The target is a polyketide cyclase.

Target sequence: MSFDAHHISQTIRRDPSDIAVFGGNPANLPQWAAGLSEGIRNEEGRWITDSPMGEVEVKFRPGIEFGILDHDVIFPDGTSMHNPLRVLHNDDVSEVVFTVYRLPNVSDEEFARDIAAVEKDLERLRDVLEG

Starting nanobody binder, numbered sequentially along the chain: EVQLVESGGGVVQPGRSLRLSCAASGFTLSDAEMHWVRQAPGKGLEWIGNIIPDGSAFYNPSLKSLVTISRDDSTNTLYLQMNSLRAEDTAIYYCARFSSSSSFILNLELFLSWGKGTLVTVSS

Computed backbone of the complex, before any changes:
């Protein structure tokens, strides 16, 4: 079964490698990801934050050097959600793309809210990197 | 329309037990990932635990020996059993339904549909 997908992009005027190194470092997430503004900590190599859904882990997939910033958010019950996030080369700029899938029972309003929140996070990433 | 109504709060003496209820309407409780979360006066939100559709429950390790989450599918009601209550358990207790398209770069509080809360005061 496929889900509706919405691809959110942000042009950033920096080299793709600079964006990937910054955005792929979990320690930097509080600077641009609103959901982590209160911080993230490293506990024996695991990147952990507290949330209303418990203590969660953020785990990046390999491939930062290729612009792969995909990461999993792992909840206390062992389930996870995957966030596709990519940095694409575009000549003298880069394109950062985050994909949101509409899961079952998510309303139109909830999906739009999720999209808007991702848009704001990517704008903040641009501002941090270009500032 | 999704609605969650918590009940069973009140004033209780330290050392006693209390069971909170969460009546759900507008969805089938056994199809949902459900959470209990609390907020003590002047504090942030503290996750208590969840129950997922297959009936498995998971708990905040600091509370695991003191709480049990269960549900009654025939009444569409979620429960939180709390034992050996302490003054620090004074809080507003919320039940919440998980409803999100994605996670983590987003504010996770927005992914829960919240009940109105029920106040538990542990006082001698």
């Amino acid at each position: 079964m496929s889900f509706d997908a919405h691809h959110i992009s942000q042009t950033i005027r920096r080299d793709p490698s600079d964006i990937a190194v910054f955005g792929g470092n979990p320690a930097n997430l509080p600077q641009w990801a609103a959901g982590l503004s209160e911080g993230i900590r490293n506990e024996e190599g695991r990147w952990i934050t507290d949330s209303p859904m418990g203590e969660v882990e953020v785990k990046f997939r390999p491939g930062i050097e290729f612009g792969i910033l995909d990461h999993d958010v792992i909840f206390p019950d062992g389930t996870s959600m995957h966030n596709p996030l990519r940095v694409l080369h575009n000549d003298d700029v880069s394109e950062v793309v985050f994909t949101v899938y509409r899961l079952p029972n998510v309303s139109d309003e909830e999906f739009a809210r999720d999209i808007a929140a991702v848009e704001k996070d990517l704008e903040r990433l641009r501002d941090v990197l270009e500032g | 329309e999704v609605q969650l109504v918590e009940s069973g709060g009140g004033v209780v003496q330290p050392g006693r037990s209390l069971r909170l209820s969460c009546a759900a309407s507008g969805f089938t409780l056994s199809d949902a990932e459900m959470h209990w979360v609390r907020q003590a006066p002047g504090k942030g939100l503290e996750w208590i635990g969840n129950i997922i559709p297959d009936g498995s429950a998971f708990y905040n390790p600091s509370l695991k020996s003191l709480v049990t989450i269960s549900r009654d599918d025939s009444t569409n009601t979620l429960y939180l059993q709390m034992n050996s209550l302490r003054a620090e358990d004074t809080a507003i207790y919320y039940c919440a339904r998980f409803s999100s398209s994605s996670s983590f770069i987003l504010n996770l509080e927005l992914f829960l549909s919240w009940g109105k809360g029920t106040l538990v005061t542990v006082s001698s």

All structures and binding effects here are computed rather than measured, and may be mistaken.

Q: Binder Ser102 rests against target Val100, and binder Asn107 grazes target Gly35. What is the net effect of arginine in place of Ser102 and threonine in place of Asn107, both in CDR3?

A: A predicted loss in binding, so the starting design remains the current lead. The candidate cannot be placed reliably, leaving the cause unclear.

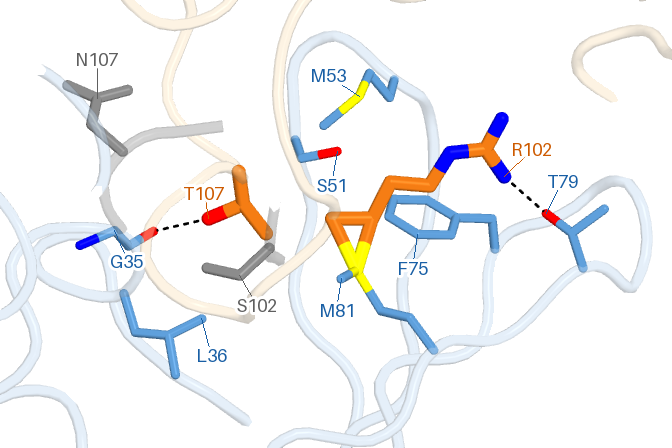
Arg102 and Thr107 near target Gly35, Leu36 and Met81, with old side chains gray, new ones orange and target residues blue. Only one of the repeated predictions is pictured each time, with dashes for its possible hydrogen bonds; the text counts only contacts that most of the models share.

Q: Binder Ser101 touches target Phe111 and hydrogen-bonds to Asp114, while binder Phe104 brushes target Gly35, Leu36 and Asn83. Is arginine in place of Ser101, with glutamate in place of Phe104, any cause for concern?

A: Yes, binding is predicted to worsen. No dependable pose emerges to implicate either new charge.

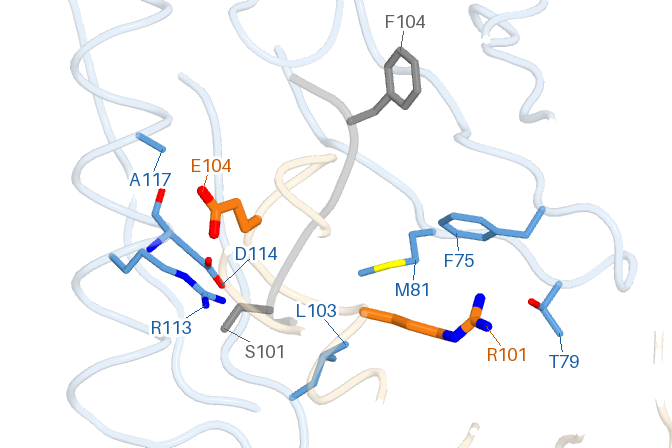
Arg101 and Glu104, laid onto the earlier pose, near target Met81, Arg113 and Asp114.

Q: Binder Ala32 in CDR1 has no steady contact, and binder Phe111 in CDR3 skims target Met53 and Asp114. How does binding change with tyrosine in place of Ala32 and arginine in place of Phe111?

A: Predicted binding improves, and this candidate becomes the current lead. Arg111 forms a salt bridge with target Asp114, Tyr32 just reaches target Asn105, and binder Leu106 and Leu108 gain hydrophobic contacts. Charge pairing and extra packing may both help, but neither mutation is tested alone.

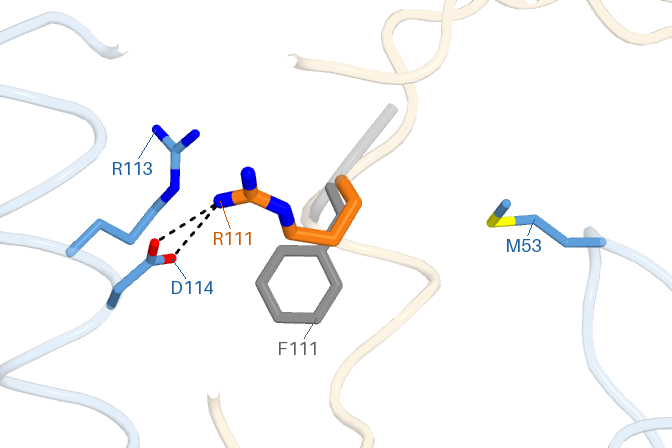
Arg111 with target Met53, Arg113 and Asp114.

Q: Binder Ser101 now grazes target Met81, Leu103 and Val106. Binder Phe104 has a backbone hydrogen bond to target Asn83 and leans on Asp114. What follows from isoleucine in place of Ser101 and arginine in place of Phe104?

A: Computed binding becomes far weaker. Without a trustworthy pose, contacts cannot explain the drop.

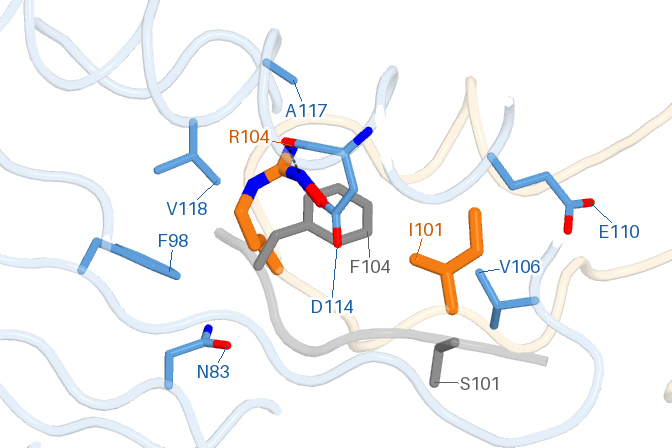
Ile101 and Arg104 near target Asn83, Val106 and Asp114.

Q: Binder Ser99 and Ser102 hydrogen-bond to target Glu110 and Asp114, respectively. What is the net result of arginine in place of Ser99 and tryptophan in place of Ser102?

A: A loss in modelled binding. Arg99 forms salt bridges with both acids and Trp102 meets target Met81, Tyr101 and Leu103, but binder Arg111 loses its salt bridge. The bulkier pair may disrupt more than it adds.

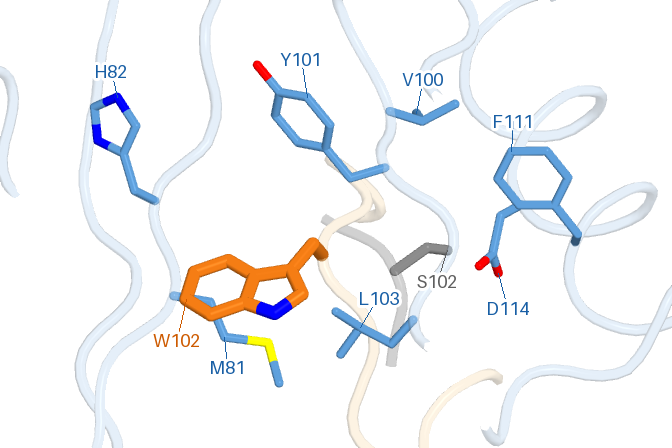
Trp102 with target Met81, Tyr101 and Leu103.

Q: Should threonine in place of Phe104 be a worry, given this binder residue's contacts with target Asn83 and Asp114?

A: No, predicted binding is about the same, and the current lead stays. Thr104 keeps the backbone bond and touches target Phe98 as neighbouring contacts shift, suggesting that the aromatic ring is dispensable.

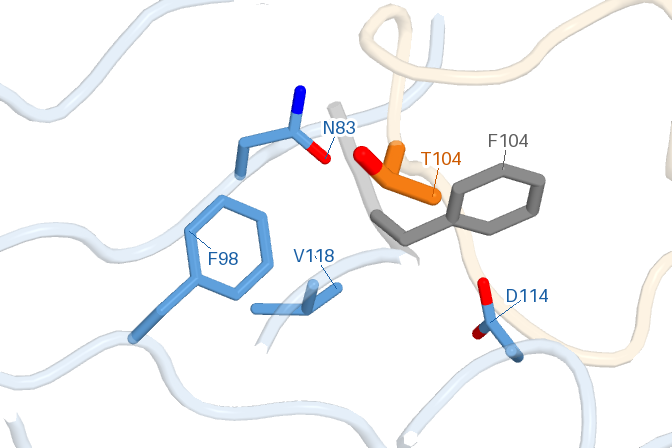
Thr104 with target Asn83, Phe98 and Asp114.

Q: Binder Ser99 bonds to target Glu110, while binder Ser101 makes only glancing contacts. Briefly, what do glycine in place of Ser99 and lysine in place of Ser101 do?

A: They erode predicted binding. Lys101 lies against target Met81, but Gly99 has no steady contact and binder Asn50 loses its hydrogen bond to target Asp77. The missing polar bonds may account for the decline.

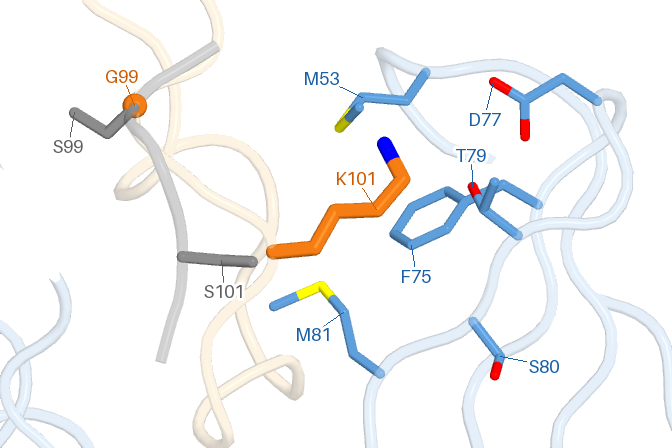
Gly99 and Lys101 near target Asp77 and Met81, with the old binder laid onto the new pose.

Q: Binder Leu106 nestles against target Leu36, Val58 and Val73. What consequence does phenylalanine in place of Leu106 have?

A: Essentially none is predicted, and the mutation is not kept. The ring meets target Trp32, Ala33, Phe98 and Asp121, while binder Leu108 loses target Val56. One set of packing contacts apparently substitutes for another.

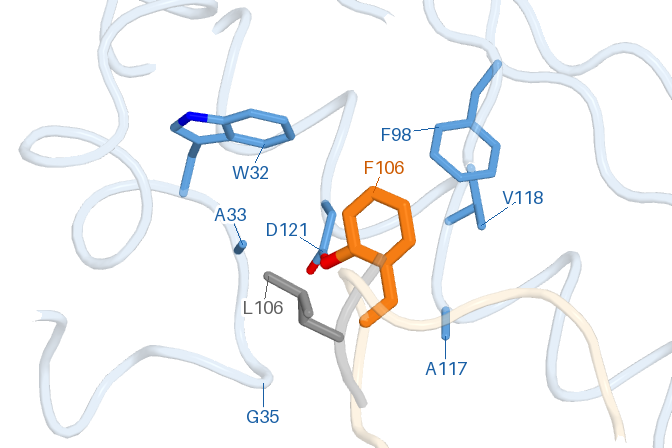
Phe106 with target Trp32, Ala33, Phe98 and Asp121.

Q: With binder Phe104 still bonded to target Asn83 and binder Leu106 against target Leu36, what is the net effect of serine in place of Phe104 and phenylalanine in place of Leu106?

A: No net effect is computed, so the current lead stands. Ser104 skims target Asp114, Ala117 and Val118, while Phe106 contacts target Leu29, Ala33, Leu36 and His71. This stretch of CDR3 seems adaptable.

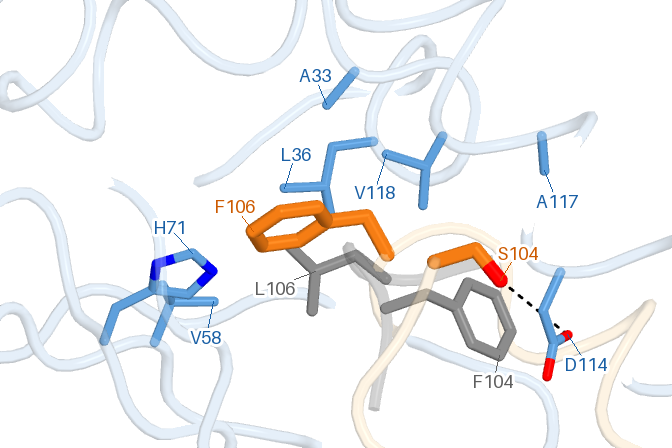
Ser104 and Phe106 near target Ala33, Leu36, His71 and Asp114.

Q: Binder Glu33 in CDR1 sits near target Asp77, another negative charge. Is lysine in place of Glu33 any cause for concern?

A: No, predicted binding is far stronger, making this the current lead. Lys33 forms a salt bridge with Asp77 and both touches and hydrogen-bonds to target Thr79. Binder Ile52 also settles against Asp77. Turning repulsion into attraction probably explains the gain.

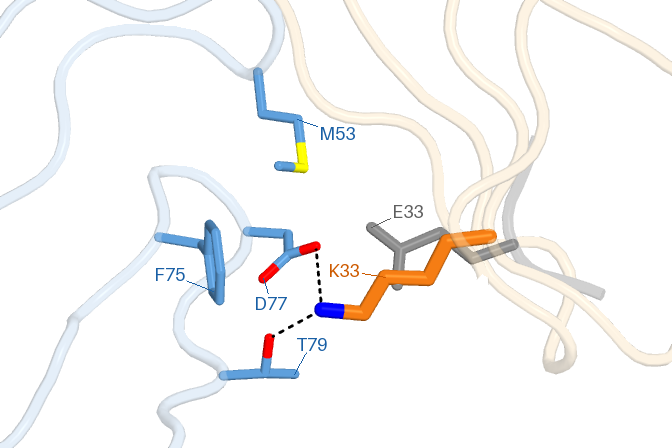
Lys33 with target Asp77 and Thr79.

Q: Binder Ile52 in CDR2 now rests on target Asp77. How does histidine in place of Ile52 change binding?

A: It weakens modelled binding. His52 adds a hydrogen bond to Asp77, but binder Lys33 loses its packing against target Thr79. Histidine may disturb the lysine's fit.

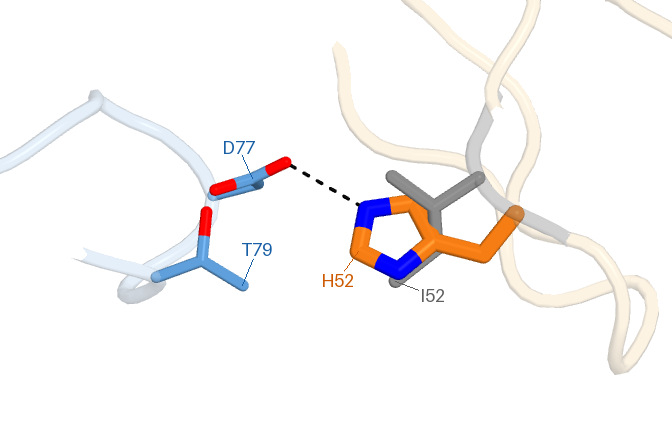
His52 with target Asp77 and Thr79.

Q: Binder Phe104 now touches target Phe98 and retains its backbone bond to target Asn83. What follows from methionine in place of Phe104?

A: Expected binding is about unchanged, and the current lead stays. Met104 only brushes target Asn83, Phe98 and Val118, so even the backbone bond may matter little.

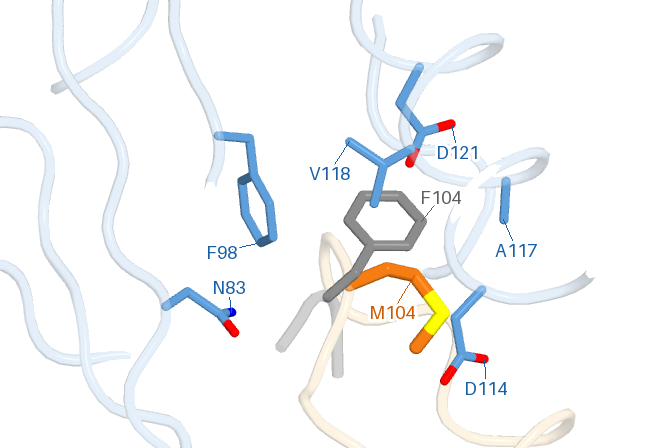
Met104 with target Asn83, Phe98 and Val118.

Q: In the current lead, binder Ser101 hydrogen-bonds to target Asp114. What is the net result of isoleucine in place of Ser101?

A: A predicted loss. Ile101 presses against target Val106 and Asp114 but has no hydroxyl to offer the acid. A small polar residue seems to fit best, consistent with the earlier candidates carrying larger ones here.

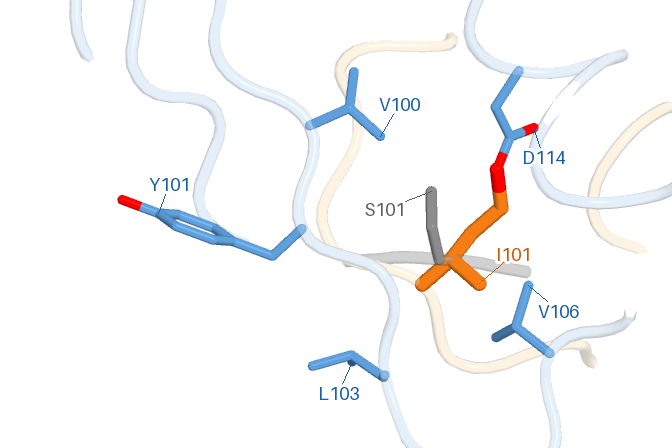
Ile101 with target Val106 and Asp114.

Q: Binder Phe104 contacts target Asn83 and Phe98. Binder Arg111 touches target Met53 and pairs with Asp114, but lies near the target's positive Arg113. Should threonine in place of Phe104 and serine in place of Arg111 be a worry?

A: No, they enhance predicted binding, and both enter the current lead. Thr104 rests on target Asp114, and Ser111 grazes target Arg113. Binder Tyr32 gains a hydrogen bond to the backbone of target Asn105, and binder Ser99 a backbone bond to Arg113. Relief of repulsion may outweigh the lost salt bridge. Thr104 alone was neutral in an earlier design, but Ser111 is never isolated.

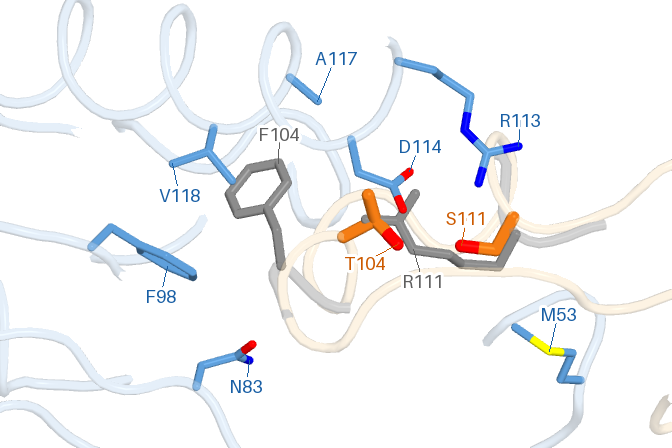
Thr104 and Ser111 near target Met53, Arg113 and Asp114.

Q: Binder Ile105 lightly touches target His71, Val73 and Asn83. How does leucine in place of Ile105 change binding?

A: It leaves predicted binding about as is and is not kept. Leu105 meets target Trp32 and Asp121, apparently an even trade between similar hydrophobic side chains.

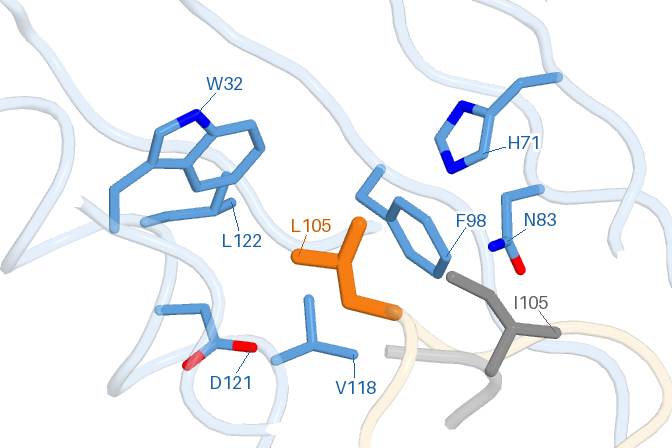
Leu105 near target Trp32 and Asp121, with the old binder laid onto the new pose.

The best design overall carries Tyr32, Lys33, Thr104 and Ser111. It is predicted to bind far better than the start, through a confidently modelled interface.

Final sequence: EVQLVESGGGVVQPGRSLRLSCAASGFTLSDYKMHWVRQAPGKGLEWIGNIIPDGSAFYNPSLKSLVTISRDDSTNTLYLQMNSLRAEDTAIYYCARFSSSSSTILNLELSLSWGKGTLVTVSS

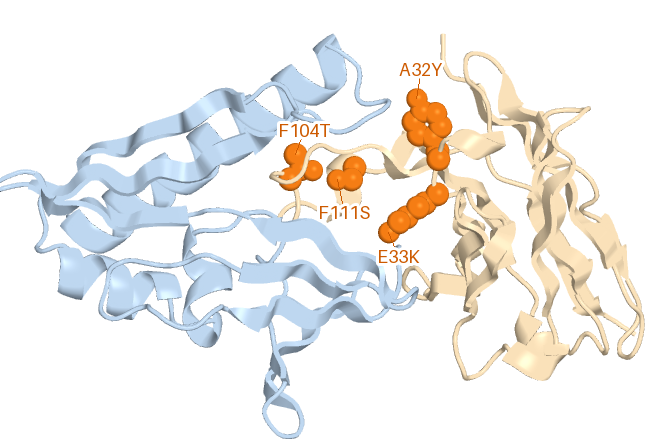
The final complex, with the target pale blue, the binder pale orange and side chains that differ from the start as orange spheres.

The predictions most clearly favor a positive side chain at binder position 33, facing target Asp77, with Asn50 and Ile52 alongside. In CDR3, they favor small hydrogen-bonding residues at 99 and 101, toward target Glu110 and Asp114. Tyrosine at 32 and serine at 111 also appear suitable, though each arrives with another mutation.

Binder Trp47, Phe98, Leu108 and Leu112, never varied here, supply hydrophobic packing around target Pro52 and Met53. Binder position 104 tolerates several uncharged residues, and 105 and 106 accept the hydrophobic swaps tried.

The predictions argue against an acid at binder position 33, histidine at 52 and bulk at 101. Less certainly, since the evidence comes from paired mutations, they also disfavor replacing Ser99, enlarging Ser102 or placing a charge at 104.